# Fitting a minibinder to a nucleotidyl transferase domain

The binder covers one face of a helix and the neighboring strands of its target, a polymerase nucleotidyl transferase domain-containing protein. This surface mixes hydrophobic side chains, charged groups and exposed backbone.

Target sequence: MEDRIGKTLTLLKGRLQELLRDSLVNLVLFGSRARGDYEESSDVDVAVIVRGLSRELKDRIYREVAAIELEHAQPISLLVFSEQEFNRLRERERRIAKDILEEGVAL

Starting minibinder, 86 residues: SEEEEREKKIRALSPRELHELKFYVQDIILYGDAEDLREYLKQFGLTEEEREKILEGMEKLAEESLKNGVKITYKDLKKVVEEALA

Here is the predicted structure of the unmutated complex.
Amino acid sequence: MEDRIGKTLTLLKGRLQELLRDSLVNLVLFGSRARGDYEESSDVDVAVIVRGLSRELKDRIYREVAAIELEHAQPISLLVFSEQEFNRLRERERRIAKDILEEGVAL
Amino acid sequence: SEEEEREKKIRALSPRELHELKFYVQDIILYGDAEDLREYLKQFGLTEEEREKILEGMEKLAEESLKNGVKITYKDLKKVVEEALA
């Protein structure tokens, strides 16, 4: 299980870095697995923060991650933010942005 | 026939598409609207009524996930689609 998750995250990082290049602001594992209080069945929570996010780019991100989930039989809880939207959530002290900033482990 | 077309639409949702659908439903929570999901659904041979039923069900699922901290499962997604197309 842990080897599968590590392999999945390595592939995810590589594919998203290739897809997004300089537009990739941050790629972060968060939630229970980042905190270390996870169970075997816990989700793998990943946040992707992207400069200049468009619908087309979001579609490509979702397609890539869906393929990874299917190929490795590893569910990923994925949140994709534009940099502007993430900054807005942070400024408003929204729970999700706080969790990502406080718990996040950069991939 | 219309019945064949409806059944074809149901069977057109591949495993990959169910994985993609999960992300678009979670996206509703992030952006507060379902416009990206609405656009995604247009690629399937669905009537407008079917798309609106799916959208309504997926919005409820996203709301429940947010409120209760409950993860969206593939079973949940399949159920919403099946009920919308019943």

All structures and effects on binding described here are computed rather than measured. Each design makes swaps in the incumbent, the best binder so far. Residues belong to the binder unless marked as the target's.

## Design 1

F23L and Y24F alter helix 2. F23 rests against target Y62, V65, A66, E69 and L78, while Y24 touches target Y62 and hydrogen-bonds to target D59. Computationally, this binder compares very unfavorably with the incumbent. No reliable pose emerges. Losing either the ring at 23 or the hydroxyl at 24 could be responsible.

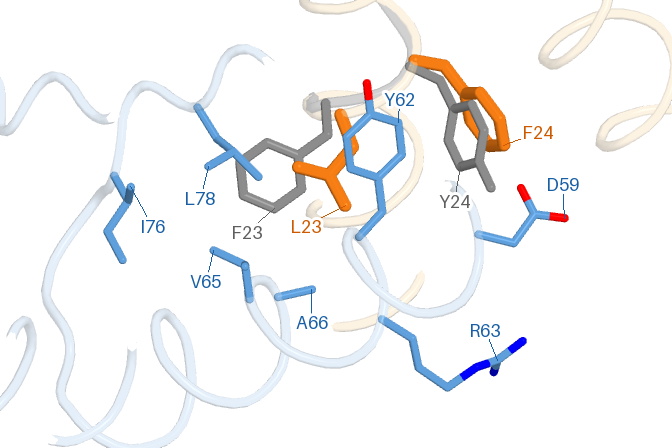
F23L and Y24F overlaid on the earlier pose, with old side chains gray, new ones orange and target residues, including D59 and Y62, blue. In every panel, a dashed line is a polar contact in that particular model; the text counts only contacts that most of the models share.

## Design 2

The swaps are R16D, H19D, Q26I and Y74F. R16 touches target A66 and A67, H19 and Y74 hydrogen-bond to target E69, and Q26 grazes target S77 and L78. The complex is predicted to form far less readily. Its geometry is uncertain, but aspartate at 19 may repel target E69.

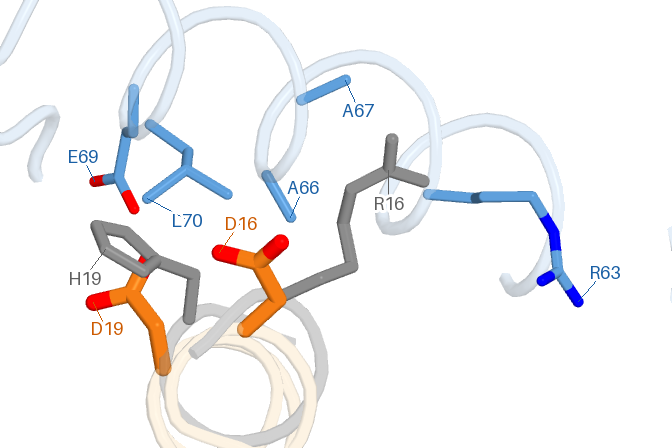
H19D and R16D overlaid on the earlier pose, near target A66, A67 and E69.

## Design 3

R16E replaces the arginine lying on target A66 and A67, and L77I changes a residue without steady target contact. The binder is predicted to bind more tightly and becomes the incumbent. E16 only brushes target R63, A66, A67 and L70, and Y74 loses its hydrogen bond. Relief of repulsion from target R63 may help, though L77I could also contribute.

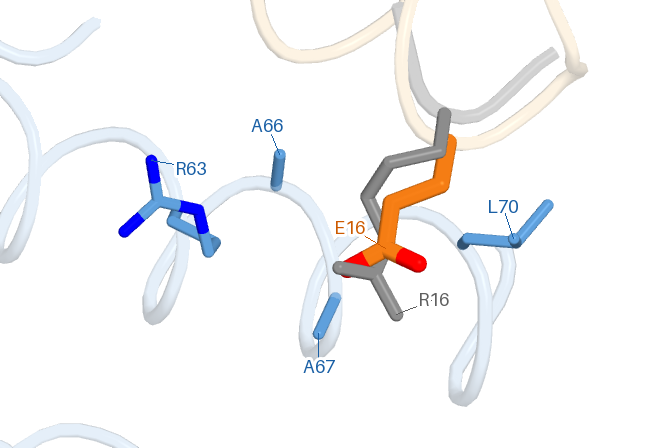
R16E beside target R63, A66, A67 and L70.

## Design 4

K22L replaces a lysine that pairs with target E69 and hydrogen-bonds to the backbone of target I76. D36E lengthens an aspartate paired with target K58. The modelled complex seems much more loosely bound. It has no dependable pose. Leucine cannot make lysine's polar bonds, and glutamate may misplace the charge at 36.

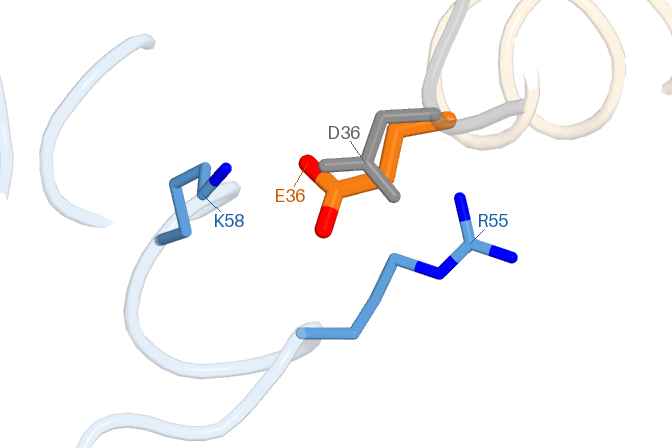
D36E overlaid on the earlier pose, near target R55 and K58.

## Design 5

F23L and L30F change residues lying against target Y62, V65, A66 and L78, and against target F81, respectively. Together they seem to diminish predicted affinity sharply. The binder cannot be placed reliably. Design 1 shares F23L, suggesting that leucine fills this hydrophobic patch poorly.

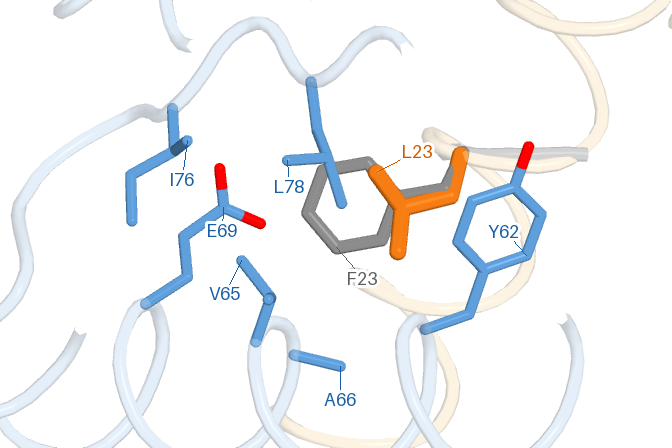
F23L overlaid on the earlier pose, near target Y62, V65 and L78.

## Design 6

E16K reverses a charge that skims target R63, A66, A67 and L70, while Y24F removes the hydroxyl bonded to target D59. The binder's predicted hold is weaker. K16 touches target A67, and F24 lies against target D59 and Y62. The missing hydrogen bond, or renewed positive charge near target R63, may be the cost.

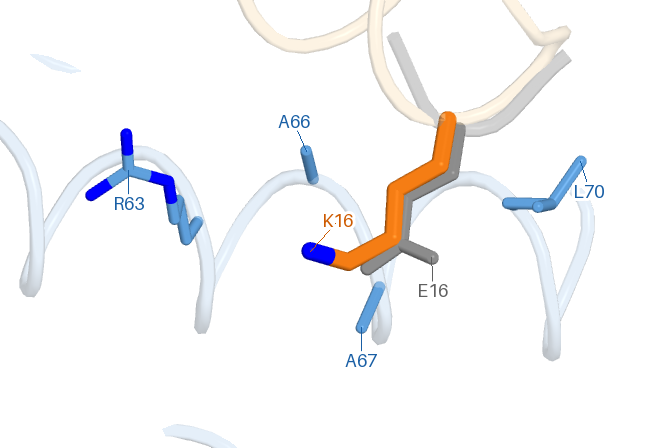
E16K beside target R63 and A67.

## Design 7

E20Q changes a glutamate touching target R63 and A66, and S65A lies away from the interface. Computationally, this binder compares favorably with the incumbent and replaces it. Q20 hydrogen-bonds to the side chain and backbone of target D59 and rests against target Y62 and R63. An amide donates hydrogen bonds where a carboxylate cannot, a plausible benefit, although the swaps are not tested separately.

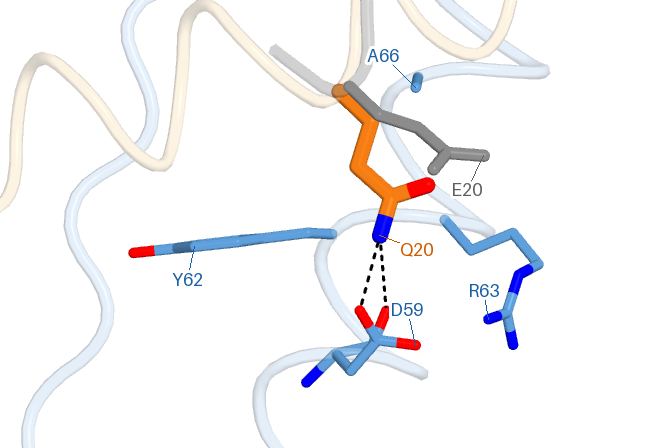
E20Q beside target D59, Y62 and R63.

## Design 8

Y24L replaces the tyrosine contacting target D59 and Y62, and K71L replaces a loop lysine now paired with target D45. The complex is expected to form much less readily. No trustworthy pose is found, perhaps because both leucines leave acidic target residues short of partners.

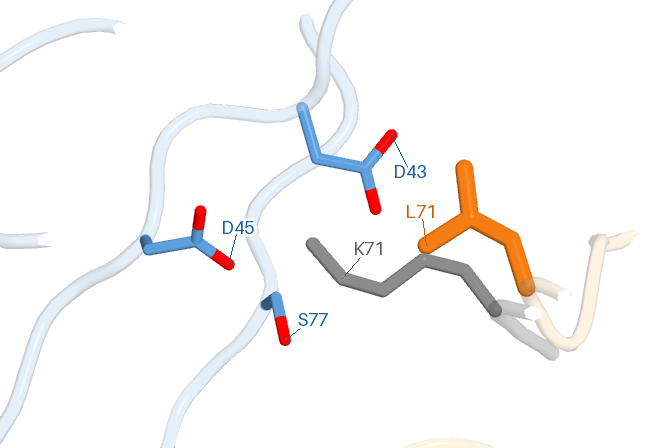
K71L overlaid on the earlier pose, near target D43, D45 and S77.

## Design 9

F23D replaces the ring against target Y62, V65, A66 and L78, while Y40F alters a residue grazing target D59. The binder is expected to bind far more loosely. Its placement is unresolved, but burying a carboxylate among hydrophobic groups is probably costly.

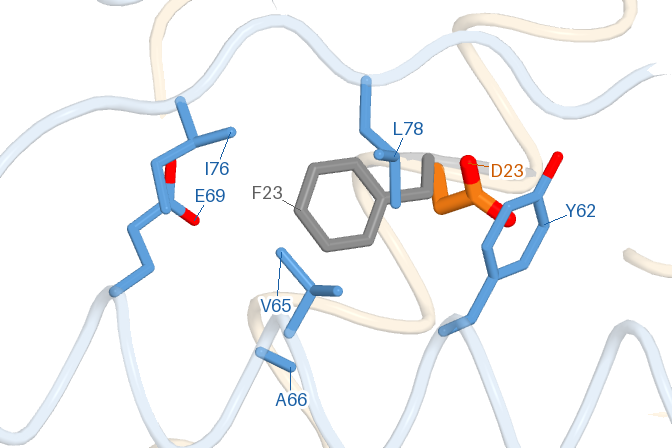
F23D overlaid on the earlier pose, near target Y62, V65 and L78.

## Design 10

The swaps are E16L, E17D, Y31N and T47S. E16 touches target A66 and A67, while Y31 touches target E85 and hydrogen-bonds to the backbone of target V80. E17 and T47 lack steady target contacts. The modelled complex seems more tightly bound, and all four swaps carry forward.

L16 covers target R63, A66 and A67, D17 forms a salt bridge with target R63, and F23 reaches target I76. N31 only skims the surface. Leucine's suitability for the alanine patch and the new charge pair may together outweigh the lost hydrogen bond.

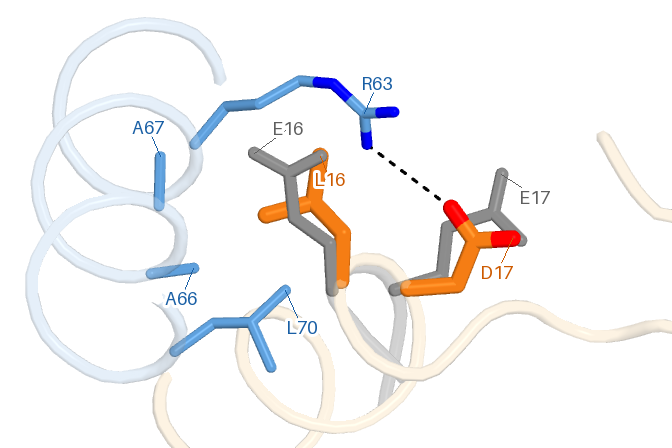
E16L and E17D beside target R63, A66 and A67.

## Design 11

Q26N shortens a glutamine now hydrogen-bonded to the backbone of target L78. D27I replaces an aspartate bonded to target K58 and Y62. The pair seems to diminish predicted affinity greatly. No clear pose results. Asparagine may fall short of the strand, and isoleucine offers no polar group.

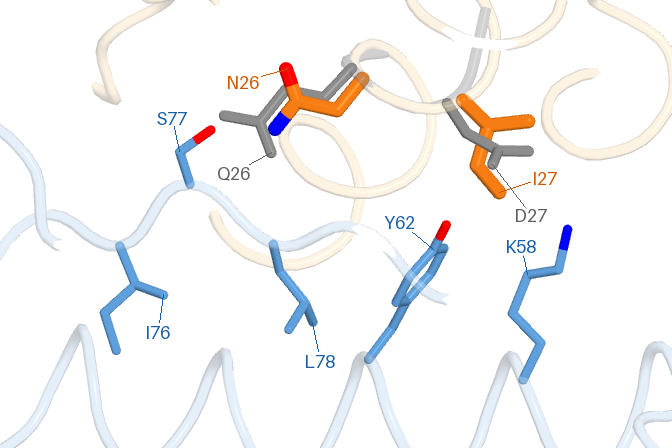
D27I and Q26N overlaid on the earlier pose, near target K58, Y62 and L78.

## Design 12

L16N, Q26G, E39R and K71L come together. L16 covers the target's alanine patch, Q26 bonds to target L78, E39 touches target R55, and K71 pairs with target D45. The predicted hold is much weaker. The binder shifts, N16 makes only glancing contact, and the bonds from 26 and 71 vanish. R39 pairs with target D59 but approaches the like charge of target R55. Several losses probably add up.

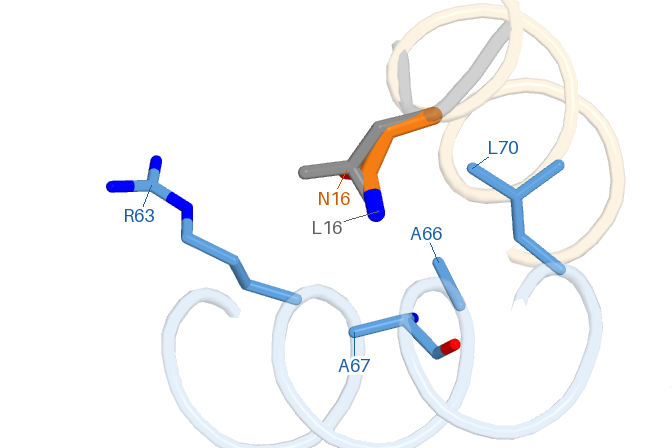
L16N beside target R63, A66 and A67.

## Design 13

N31H changes a residue grazing target K58 and E85, and E39Q changes one touching target R55. Computationally, the binder binds comparably to the incumbent, which stays. H31 hydrogen-bonds to target E85, and Q39 keeps its contact. The new bond may merely replace bonds to water.

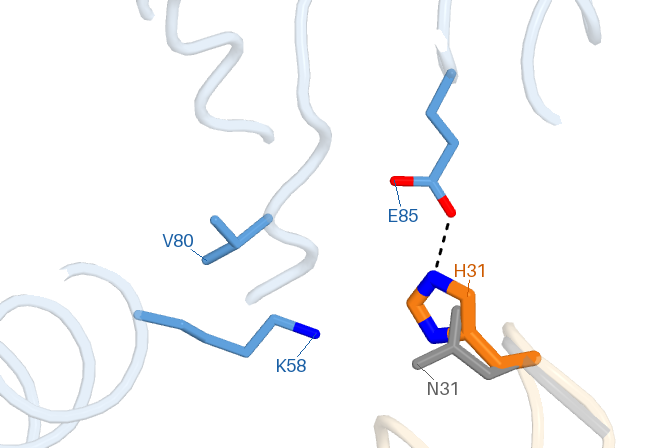
N31H beside target K58, V80 and E85.

## Design 14

The swaps are L16I, L30H, E35R and K71R. L16 covers the target's alanine patch, L30 touches target L79 and F81, E35 grazes target R55, and K71 pairs with target D45. The complex is predicted to form about as readily, so the incumbent stays. I16 still covers the alanines, H30 retains target L79, R35 makes no steady contact, and R71 pairs with target D43 and D45. Similar chemistry at 16 and 71 probably preserves their roles.

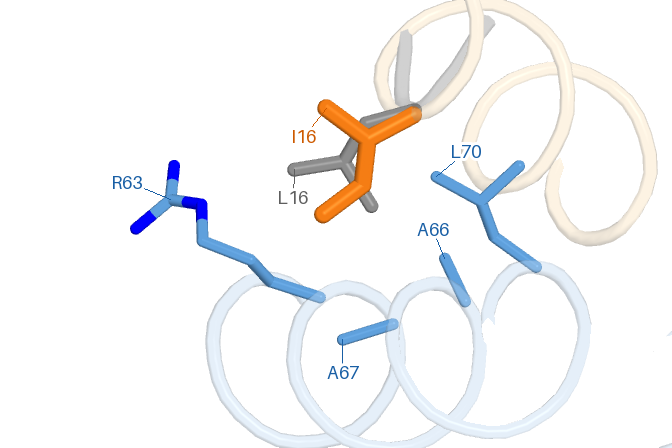
L16I beside target R63, A66 and A67.

## Design 15

K22V, F23W, E35Q and D36F are combined. K22 bonds to target E69 and I76, F23 fills the hydrophobic patch, E35 skims target R55, and D36 pairs with target R55 and K58. The binder is predicted to bind much more loosely. Without a credible pose, lost salt bridges and crowding by tryptophan are only possible explanations.

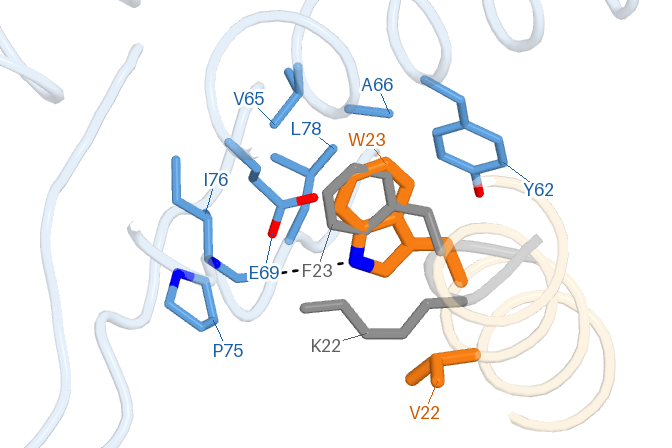
F23W and K22V overlaid on the earlier pose, near target Y62, E69 and I76.

## Design 16

The swaps are D17L, Q20E, F23Y and E39M. D17 pairs with target R63, Q20 bonds to target D59 and R63, F23 occupies the hydrophobic patch, and E39 touches target R55. The modelled complex seems far more loosely bound. L17 loses contact, E20 pairs with target R63 but releases target D59, and M39 keeps its contact. Y23 gains a hydrogen bond to target E69, which apparently cannot offset the losses.

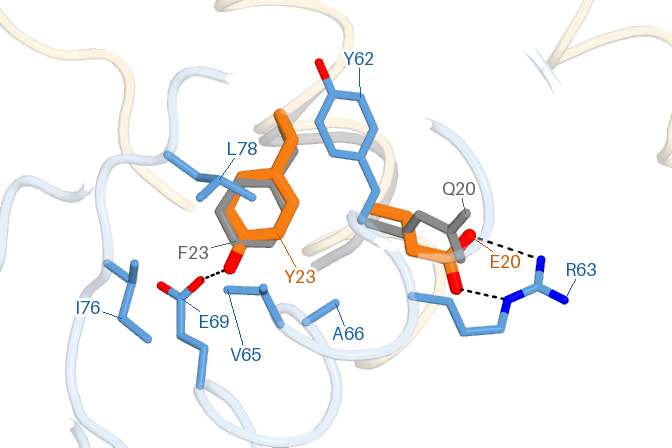
F23Y and Q20E beside target Y62, R63 and E69.

## Design 17

K22D reverses the charge of the residue bonded to target E69 and I76, while E35D shortens one grazing target R55. The swaps seem to diminish predicted affinity. D22 has no steady contact, whereas D35 still grazes target R55, so the lysine's lost bonds are the likelier cause.

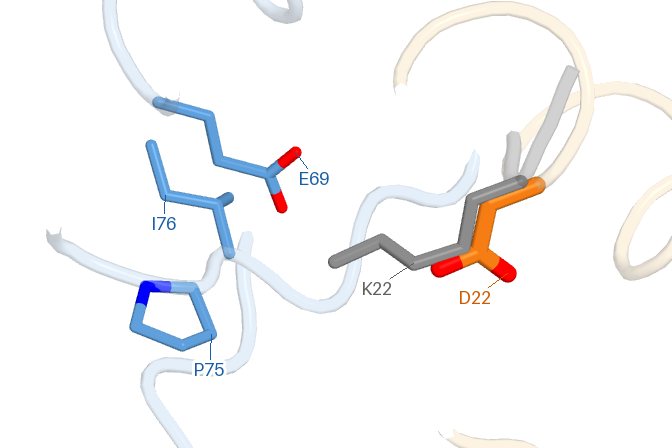
K22D beside target E69, P75 and I76.

## Design 18

D17F replaces the partner of target R63, and Y24N replaces the tyrosine against target D59 and Y62. The binder's predicted hold is far weaker. F17 makes no steady contact, N24 touches only target Y62, and Q20 also lets go of target D59. The polar network around target D59 and R63 appears to unravel.

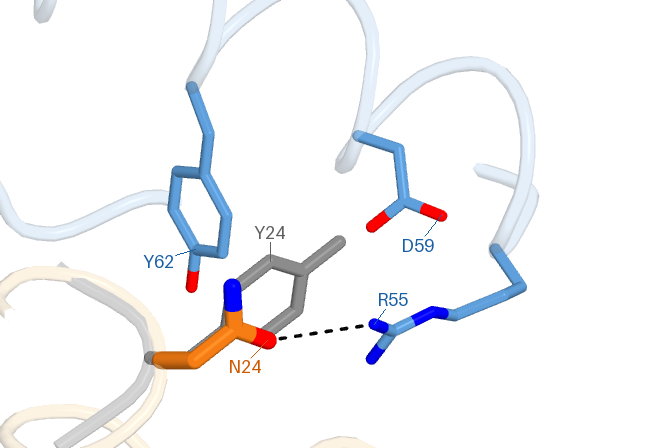
Y24N beside target R55, D59 and Y62.

## What this target wants from a binder

Design 10 is the best overall, with predicted binding far better than the start. It carries R16L, E17D, E20Q, Y31N, T47S, S65A and L77I.

Final sequence: SEEEEREKKIRALSPLDLHQLKFYVQDIILNGDAEDLREYLKQFGLSEEEREKILEGMEKLAEEALKNGVKITYKDIKKVVEEALA

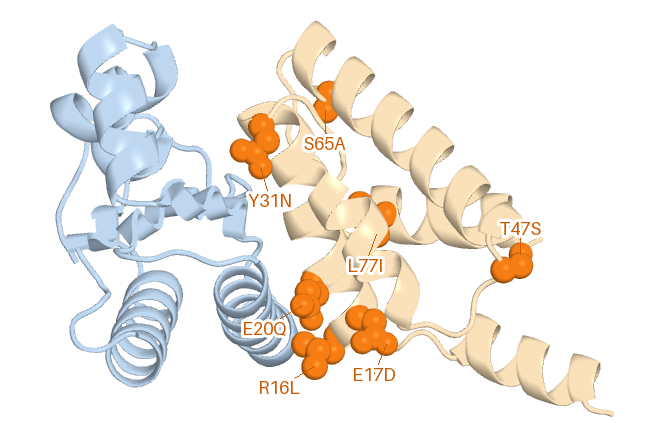
The final complex, with the target pale blue, the binder pale orange and side chains that differ from the start as orange spheres.

The predictions favor an interface carried by helix 2, with phenylalanine at 23 against target Y62, V65, A66, I76 and L78, and leucine or isoleucine at 16 over the target's alanines. Hydrogen-bond donors surround this packing: Q20 and Y24 for target D59, H19 for target E69, and Q26 for the backbone of target L78.

They also favor complementary charges: aspartates at 17, 27 and 36 facing the target's basic R63, K58 and R55, lysine at 22 for target E69, and lysine or arginine at 71 for target D45. Positions 31, 35 and 39 appear more tolerant.

Because the swaps come in groups, each preference remains an inference. The predictions nevertheless argue against resizing or charging the side chain at 23, removing the tyrosine at 24, and trading paired charges for hydrophobic groups.